The target is a Sel1 repeat family protein from a Gammaproteobacteria bacterium: MKRSTFAASMLLATCLYMAAPFTQADFDAGLKAYNELYAYQRAYREFQIEGAQGHREAQFYLGEICEGGVGRPIDYHEAFGWYQDSARQGYGPAQQRLARLYRNGRGVEKNLQMAFAWQKKAARQGQVVAQYRLGHYYSQGIGTRKEPVLAYTWWTIAASRGDPDAMSELEKLSKTLSRHNIGKAMVLVRQWEESFYKNPDLMK

The starting design is a 72-residue minibinder: MIDDRPISELDPNDPDEARIILARMRFALAYYYIELVKNGGDPNNPDDRKPLDLLDREIDRIADLVDKYADQ

The two are predicted to dock like this:
């Protein structure tokens, strides 16, 4: 039940979790929603134990719970703290979230240079969301100077990983980027792919 | 009352429903991570992570929408 059945398990769990028979829908929905709230609160306590012990994945999910506001009020400041602890341990998903908090000034003073630095670390680890966002940072000069060749590079990487928004951005950028500069970007794509796929553990 | 509708019935262009979608997606990400590990998957393996990465991309997209609504 590893790779091929994981997506099926996600779909089935989502359907079961959200679906109820209409014959008792109002009562069952109310009871189900109440139990979901307690499940979120219990998950927070369990992740808190592991997060306090330094488990970077638990720290990341604590940040998600704090930022999502399910089972408790939204707390961007607490979310930032948990994401920071997780990101400092090299956890790519936390690095991407931390970059977003810095970009928008949520729970921390807005800082585009810090947002760029964390986004870049996450993208280098193969976080597809971060690769897509890094393309925007280079395209718009967010926390860095404008670099259309690097924007094309990272959007190509993200698109090869299935990101549809990166594909849309590549279409737009290819209308203004010279063939010579596209060639330069493709060299950089090849270099990153060779380094990443040969030694993925070194990119953590 | 907590909204029990499937995500497919929620409109991401409605600010309140976008928040519900986002919260459910964040929970789903944590749940599917736990399921991956319980089934012997490797959360650092790119192939094993692919469903989590796709959900993470959708979370990022909806989070941008929610942030936009909050800034209005």
């Amino acid at each position: 039940m590893k790779r091929s059945t994981f997506a099926a398990s996600m779909l089935l769990a989502t359907c079961l979790y959200m679906a109820a028979p209409f014959t008792q829908a109002d009562f069952d929905a109310g009871l189900k929603a109440y139990n979901e709230l307690y499940a979120y609160q219990r998950a927070y306590r369990e992740f808190q134990i592991e997060g306090a012990q330094g488990h970077r994945e638990a720290q990341f999910y604590l940040g998600e719970i704090c930022e999502g506001g399910v089972g408790r009020p939204i707390d961007y400041h607490e979310a930032f703290g948990w994401y920071q602890d997780s990101a400092r341990q090299g956890y790519g998903p936390a690095q991407q979230r931390l970059a977003r908090l810095y970009r928008n000034g949520r729970g921390v003073e807005k800082n585009l240079q810090m947002a760029f630095a964390w986004q870049k670390k996450a993208a280098r680890q193969g976080q597809v969301v971060a690769q897509y966002r890094l393309g925007h940072y280079y395209s718009q000069g967010i926390g860095t100077r404008k670099e259309p060749v690097l924007a094309y590079t990272w959007w190509t990487i993200a698109a090869s990983r299935g990101d549809p928004d990166a594909m849309s951005e590549l279409e737009k950028l290819s209308k203004t980027l010279s063939r010579h500069n596209i060639g330069k970007a493709m060299v950089l794509v090849r270099q990153w792919e060779e380094s990443f796929y040969k030694n993925p553990d070194l990119m953590k | 009352m907590i909204d029990d509708r499937p995500i497919s019935e929620l409109d991401p262009n409605d600010p309140d429903e976008a928040r519900i979608i986002l919260a459910r997606m964040r929970f789903a990400l944590a749940y599917y991570y736990i399921e991956l590990v319980k089934n012997g998957g490797d959360p650092n393996n790119p192939d094993d992570r692919k469903p989590l990465d796709l959900l993470d991309r959708e979370i990022d997209r909806i989070a941008d929408l929610v942030d936009k609504y909050a800034d209005q």

The site has an aromatic part and a charged part. The binder's first helix lies against target Y40, F60 and Y61, with binder R26 reaching target E64 and E67. Its second helix presents aspartates to target R97, R100, R103, R106 and R133. All structures and binding outcomes here are computed predictions, not laboratory measurements.

The first mutant carries I34F, at a first-helix isoleucine that grazes target F47. Predicted affinity is essentially unchanged, and the starting design stays. The phenylalanine finds no lasting partner, so its extra surface apparently goes unused.

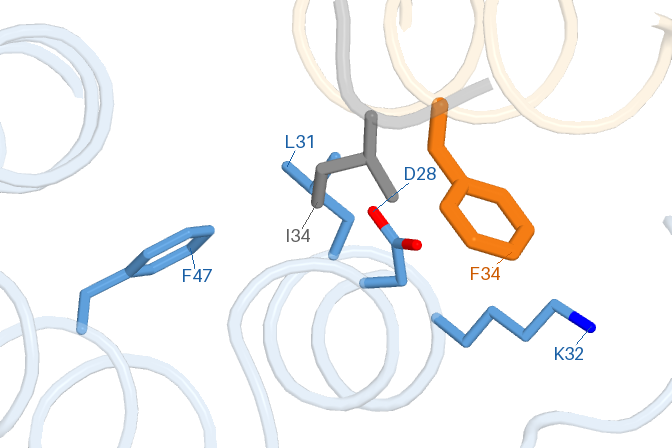
I34F near target L31 and F47, with the old side chain gray, the new one orange and target residues blue. These views use one predicted model apiece and draw its polar contacts as dashes; the text goes by what most predictions agree on, which may be fewer bonds.

A30M replaces a first-helix alanine that rests on target Y61. The change is predicted to boost binding, making this the best design so far. Methionine touches both Y61 and F47, probably because its flexible, nonpolar chain fills space that a methyl group cannot. The binder also shifts, and its N44, D64 and D67 gain hydrogen bonds to the target.

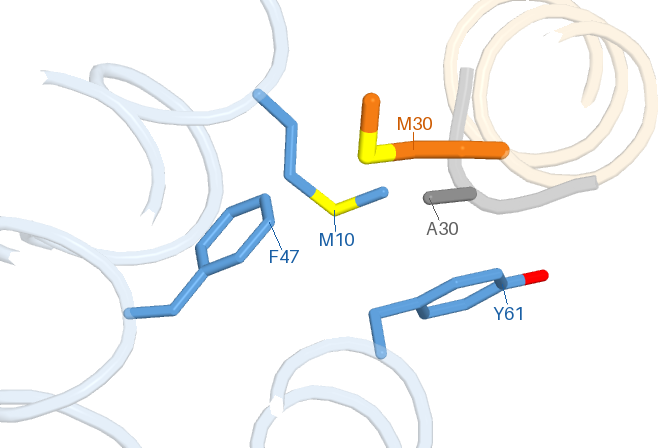
A30M beside target F47 and Y61.

The next mutant combines N44G and I59Y. Binder N44, in a loop, hydrogen-bonds to target R56, while I59, on the second helix, brushes target E64 and R97. Predicted affinity is far lower, and both changes are dropped. The binder cannot be placed reliably. A looser loop or a bulky ring among charged groups could be responsible, but the effects cannot be separated.

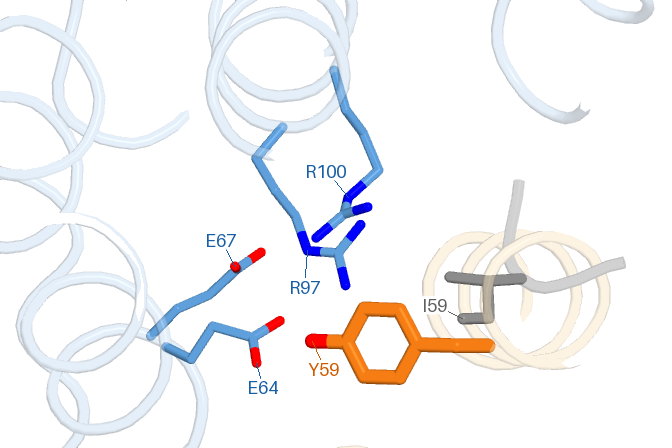
I59Y near target E64, E67, R97 and R100.

D64M alters a second-helix aspartate that forms salt bridges with target R103 and R133 and a hydrogen bond with N104. It is predicted to diminish binding and is not kept. Methionine leans on R133 but cannot offset its charge, a likely cause of the decline. In the shifted complex, binder R57 also loses its salt bridges to target D163 and D165, although binder R61 picks up D165.

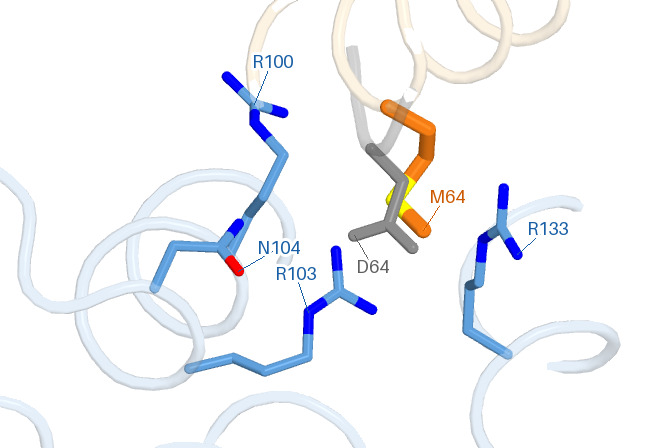
D64M among target R103, N104 and R133.

On the same helix, D56W replaces the salt-bridge partner of target R97. Predicted affinity falls steeply, so the aspartate stays. No dependable arrangement of the complex emerges. Tryptophan removes a complementary charge and adds a large ring, and either may be poorly tolerated here.

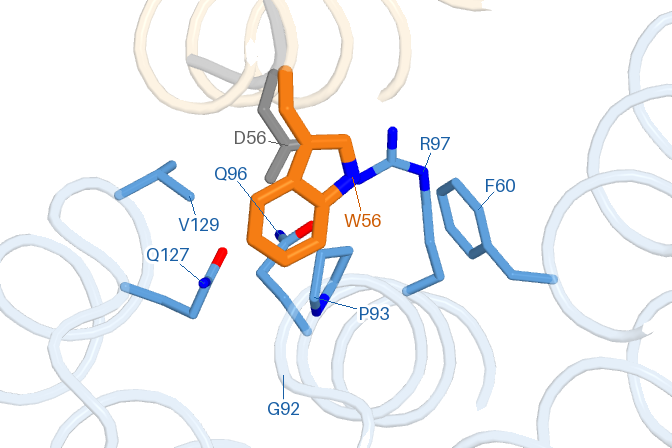
D56W laid onto the earlier design's pose, near target P93, R97 and Q127.

R57Q and D64G come together. Binder R57 touches target V129 and pairs with D163 and D165, while binder D64 engages target R103, R133 and N104. The mutant is predicted to diminish binding greatly and is discarded. Its position on the target is uncertain. Losing charge pairs of both polarities is a plausible cause, though each change's share is unknown.

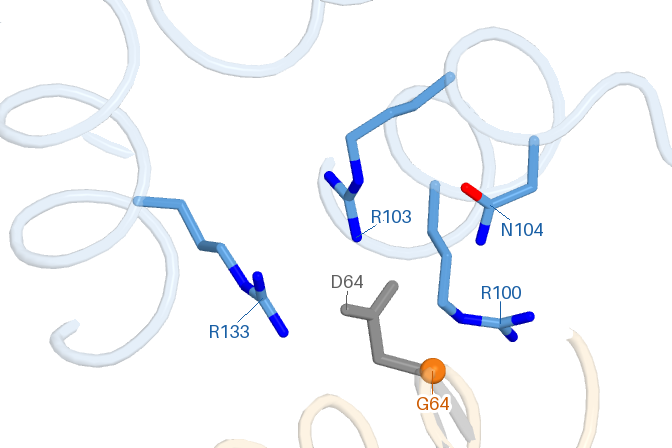
D64G laid onto the earlier design's pose, near target R103, N104 and R133.

D60N neutralizes a second-helix aspartate that hydrogen-bonds to target Q96, touches V129 and pairs with R133. Predicted affinity holds steady, and the best design so far keeps D60. Asparagine stays against V129 and hydrogen-bonds to target R97. A polar group of similar size seems able to stand in for the charge here.

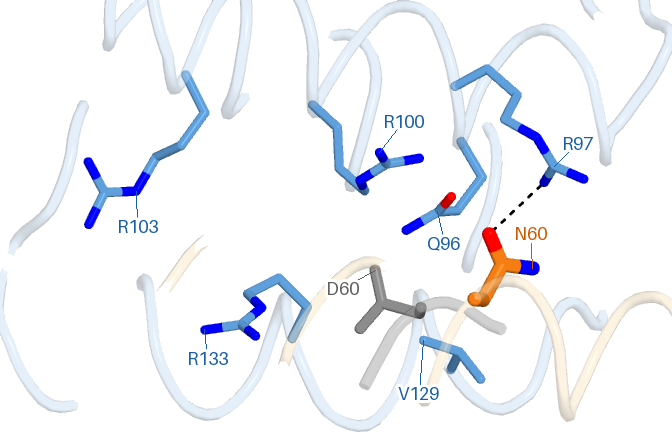
D60N among target Q96, R97, V129 and R133.

F27A and L29H both alter the first helix, where F27 lies on target Y40 and L29 on target F60 and Y61. Predicted affinity is much higher, and both changes join A30M in the best design so far. Alanine only skims target L31, N35 and Y40. Histidine keeps the leucine's aromatic neighbors and adds a hydrogen bond to Y61, while binder I34 settles against target F47. A ring that can also hydrogen-bond plausibly suits a tyrosine partner, but this mutant isolates neither change.

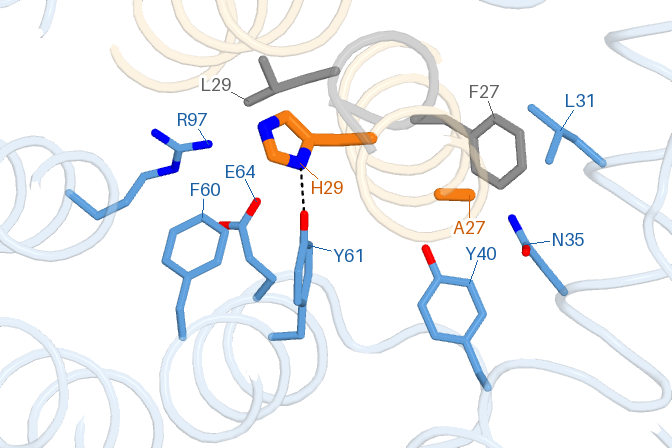
L29H and F27A with target L31, N35, Y40, F60 and Y61.

I2L and A27F alter a loop residue touching target K32 and the alanine lying lightly against target Y40. Predicted binding is about the same, and neither is adopted. Leucine makes no persistent contact, while the restored phenylalanine meets target Y34, A39 and Y40. This hints that binder H29 matters more than A27 to the preceding gain, although I2L clouds the comparison.

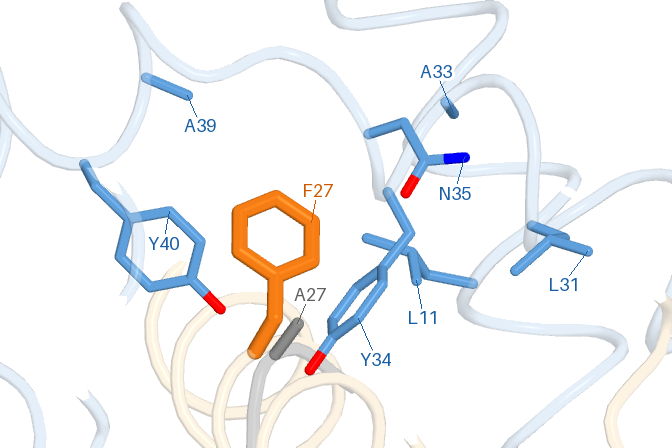
A27F beside target Y34, A39 and Y40.

M30A shortens the binder methionine now surrounded by target Y40, A43, F47, Y61 and I65. The reversal is predicted to diminish binding, so methionine remains. Alanine reaches only Y61, and binder I34 parts from F47. Together with A30M, this suggests that filling the nonpolar hollow contributes in its own right.

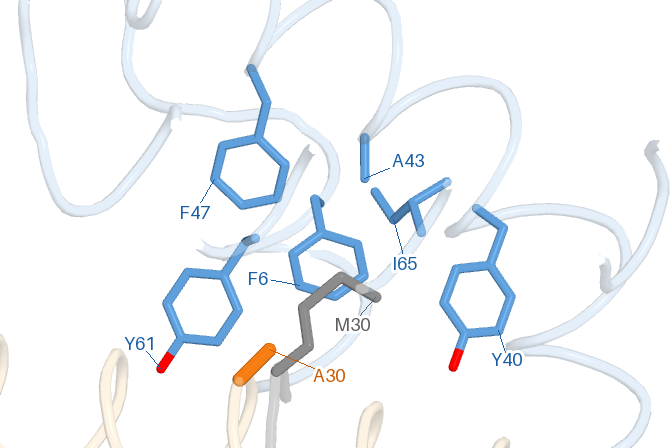
M30A among target Y40, A43, F47, Y61 and I65.

L55M and D56N change neighbors on the second helix, the first in faint contact with target Y17 and the second paired with target R97. Predicted affinity is lower, and the mutant is set aside. Methionine meets target F22, asparagine holds R97 through a hydrogen bond, and binder H29 leaves target F60. The lost salt bridge is a reasonable suspect, though L55M may contribute.

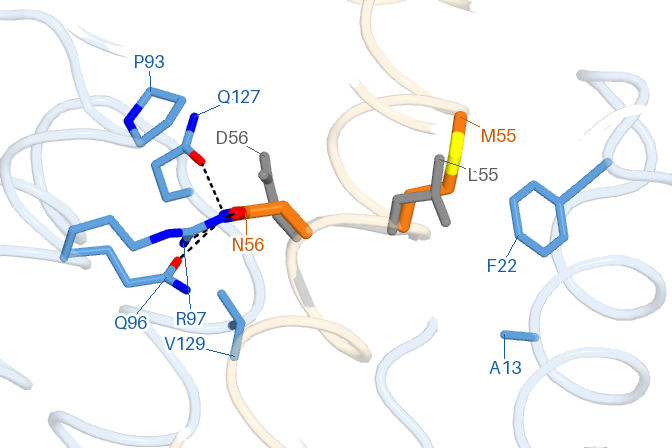
D56N and L55M near target F22, P93 and R97.

Another mutant pairs A27K with D67S. Binder A27 has little contact with the target, whereas D67, on the second helix, bridges target R100 and R106 and hydrogen-bonds to N104. The pair is predicted to diminish binding and is not carried forward. Lysine pairs with target E36 and rests on Y40, while serine still touches N104 and hydrogen-bonds to R106. These contacts may not repay the loss of a carboxylate between arginines, but the lysine could have its own cost.

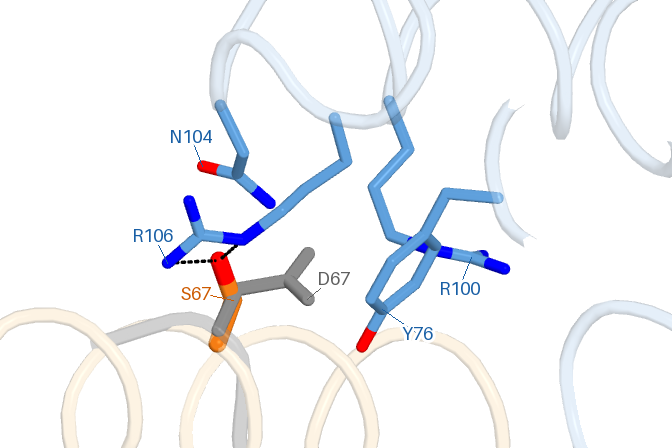
D67S beside target R100, N104 and R106.

N44Y changes the binder loop asparagine, now at the fringe of target R56 and E57. There is little difference in predicted affinity, and N44 stays. Tyrosine hydrogen-bonds to E57 and touches target Y91 and K204, while binder I34 loses target F47. Gains at the rim may simply be offset elsewhere.

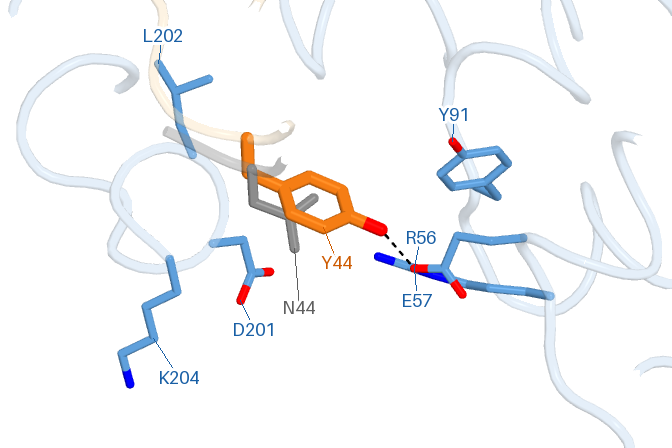
N44Y near target R56, E57, Y91 and K204.

Y32A removes a first-helix ring that has no consistent partner on the target. Predicted binding scarcely moves, leaving the best design so far as it is. Alanine has no such partner either, as expected of a position that contributes little to recognition.

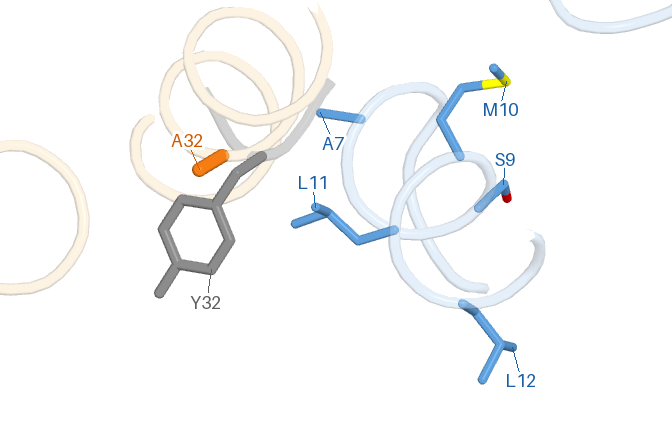
Y32A with target S9, M10 and L11.

Y33F and L55F affect one helix each. Binder Y33 lies against target E57 and Y61, and binder L55 just reaches target Y17. Predicted affinity is lower, and neither change is retained. Binder F33 keeps the tyrosine's partners and adds target F47, while binder F55 meets target F22 and F27. These contacts do not explain the decline.

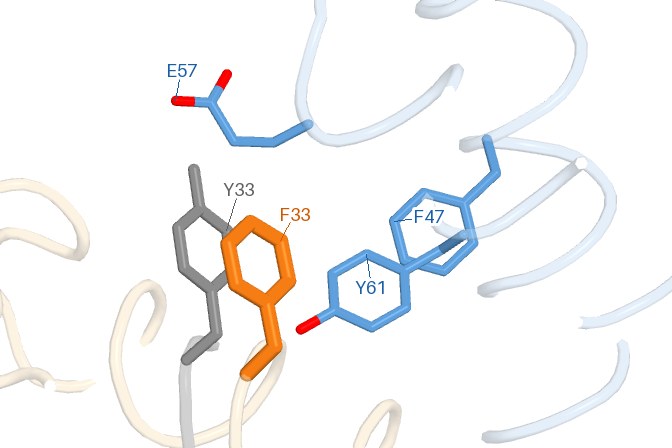
Y33F beside target F47, E57 and Y61.

D56Q puts a longer, neutral amide in place of the aspartate paired with target R97. It is predicted to diminish binding sharply and is rejected. The binder has no well-defined placement. Since tryptophan and glutamine both fare very poorly, and the asparagine-containing mutant suffers less, the position appears to need short reach as well as negative charge.

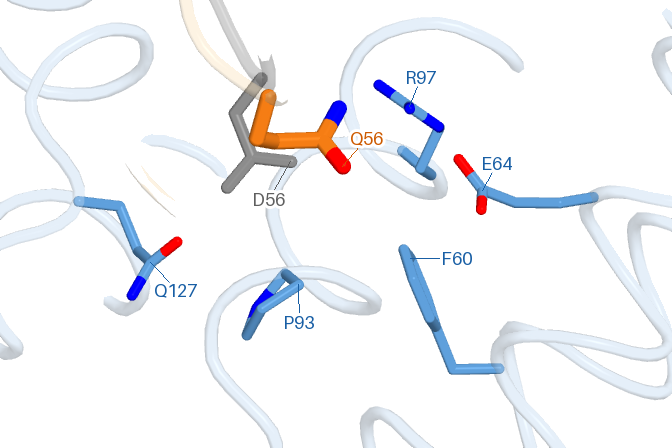
D56Q laid onto the earlier design's pose, near target F60, P93 and R97.

D60Y introduces a ring where the binder's aspartate meets target Q96, V129 and R133. Predicted affinity is much lower, so D60 remains. Tyrosine lies against Q96 and R133 without the former hydrogen bond or salt bridge, and binder H29, A63 and D64 lose contacts as the complex shifts. Because neutral asparagine is tolerated here, bulk is a likelier cause than lost charge.

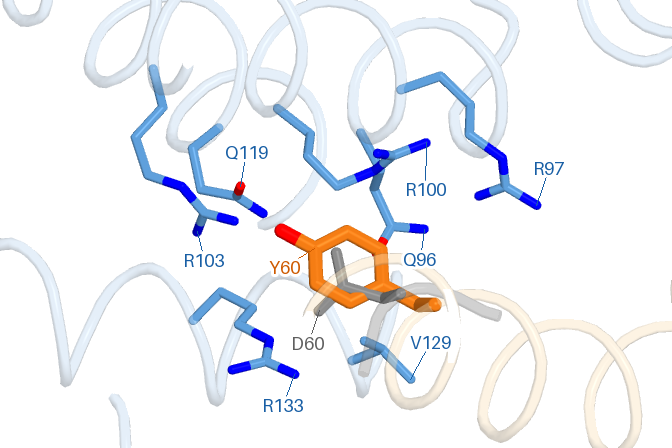
D60Y among target Q96, V129 and R133.

The best design overall carries F27A, L29H and A30M: MIDDRPISELDPNDPDEARIILARMRAAHMYYYIELVKNGGDPNNPDDRKPLDLLDREIDRIADLVDKYADQ

Its predicted affinity is much higher than that of the starting design, and its interface is modelled with confidence.

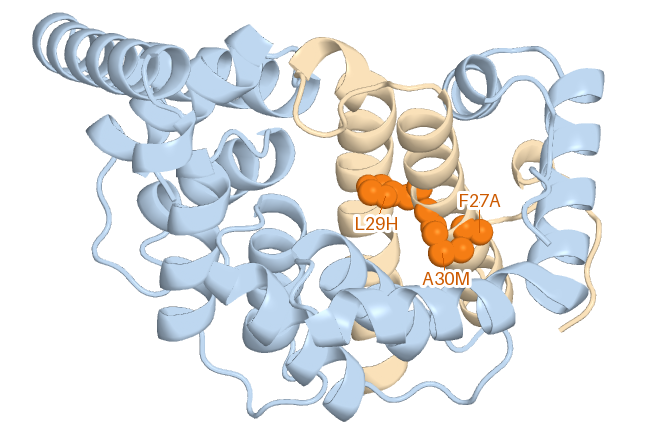
The final complex, with the target pale blue, the binder pale orange and the side chains changed by F27A, L29H and A30M as orange spheres.

The predictions favor a binder that fits the target's aromatic patch with one helix and matches its charges with the other. On the first helix, position 30 does better with a long nonpolar side chain, methionine, nestled among target Y40, A43, F47, Y61 and I65. Histidine at 29, lying on target F60 and hydrogen-bonding to Y61, is favored in combination with alanine at 27, although 27 also seems to accept phenylalanine. Binder R26 pairs with target E64 and E67, and binder Y33 rests on target E57 and Y61, but neither is tested alone.

On the second helix, the predictions favor aspartate at 56 against target R97 and at 64 against R103 and R133. Position 60 suits a small polar residue, aspartate or asparagine. Paired changes give less direct support to aspartate at 67, facing target R100 and R106, and arginine at 57, facing target D163 and D165. The changes to avoid are larger side chains at 56 or 60 and loss of charge at 56 or 64. Larger side chains at 34, 44 and 55 bring no predicted benefit in these mutants, even where they touch more of the target.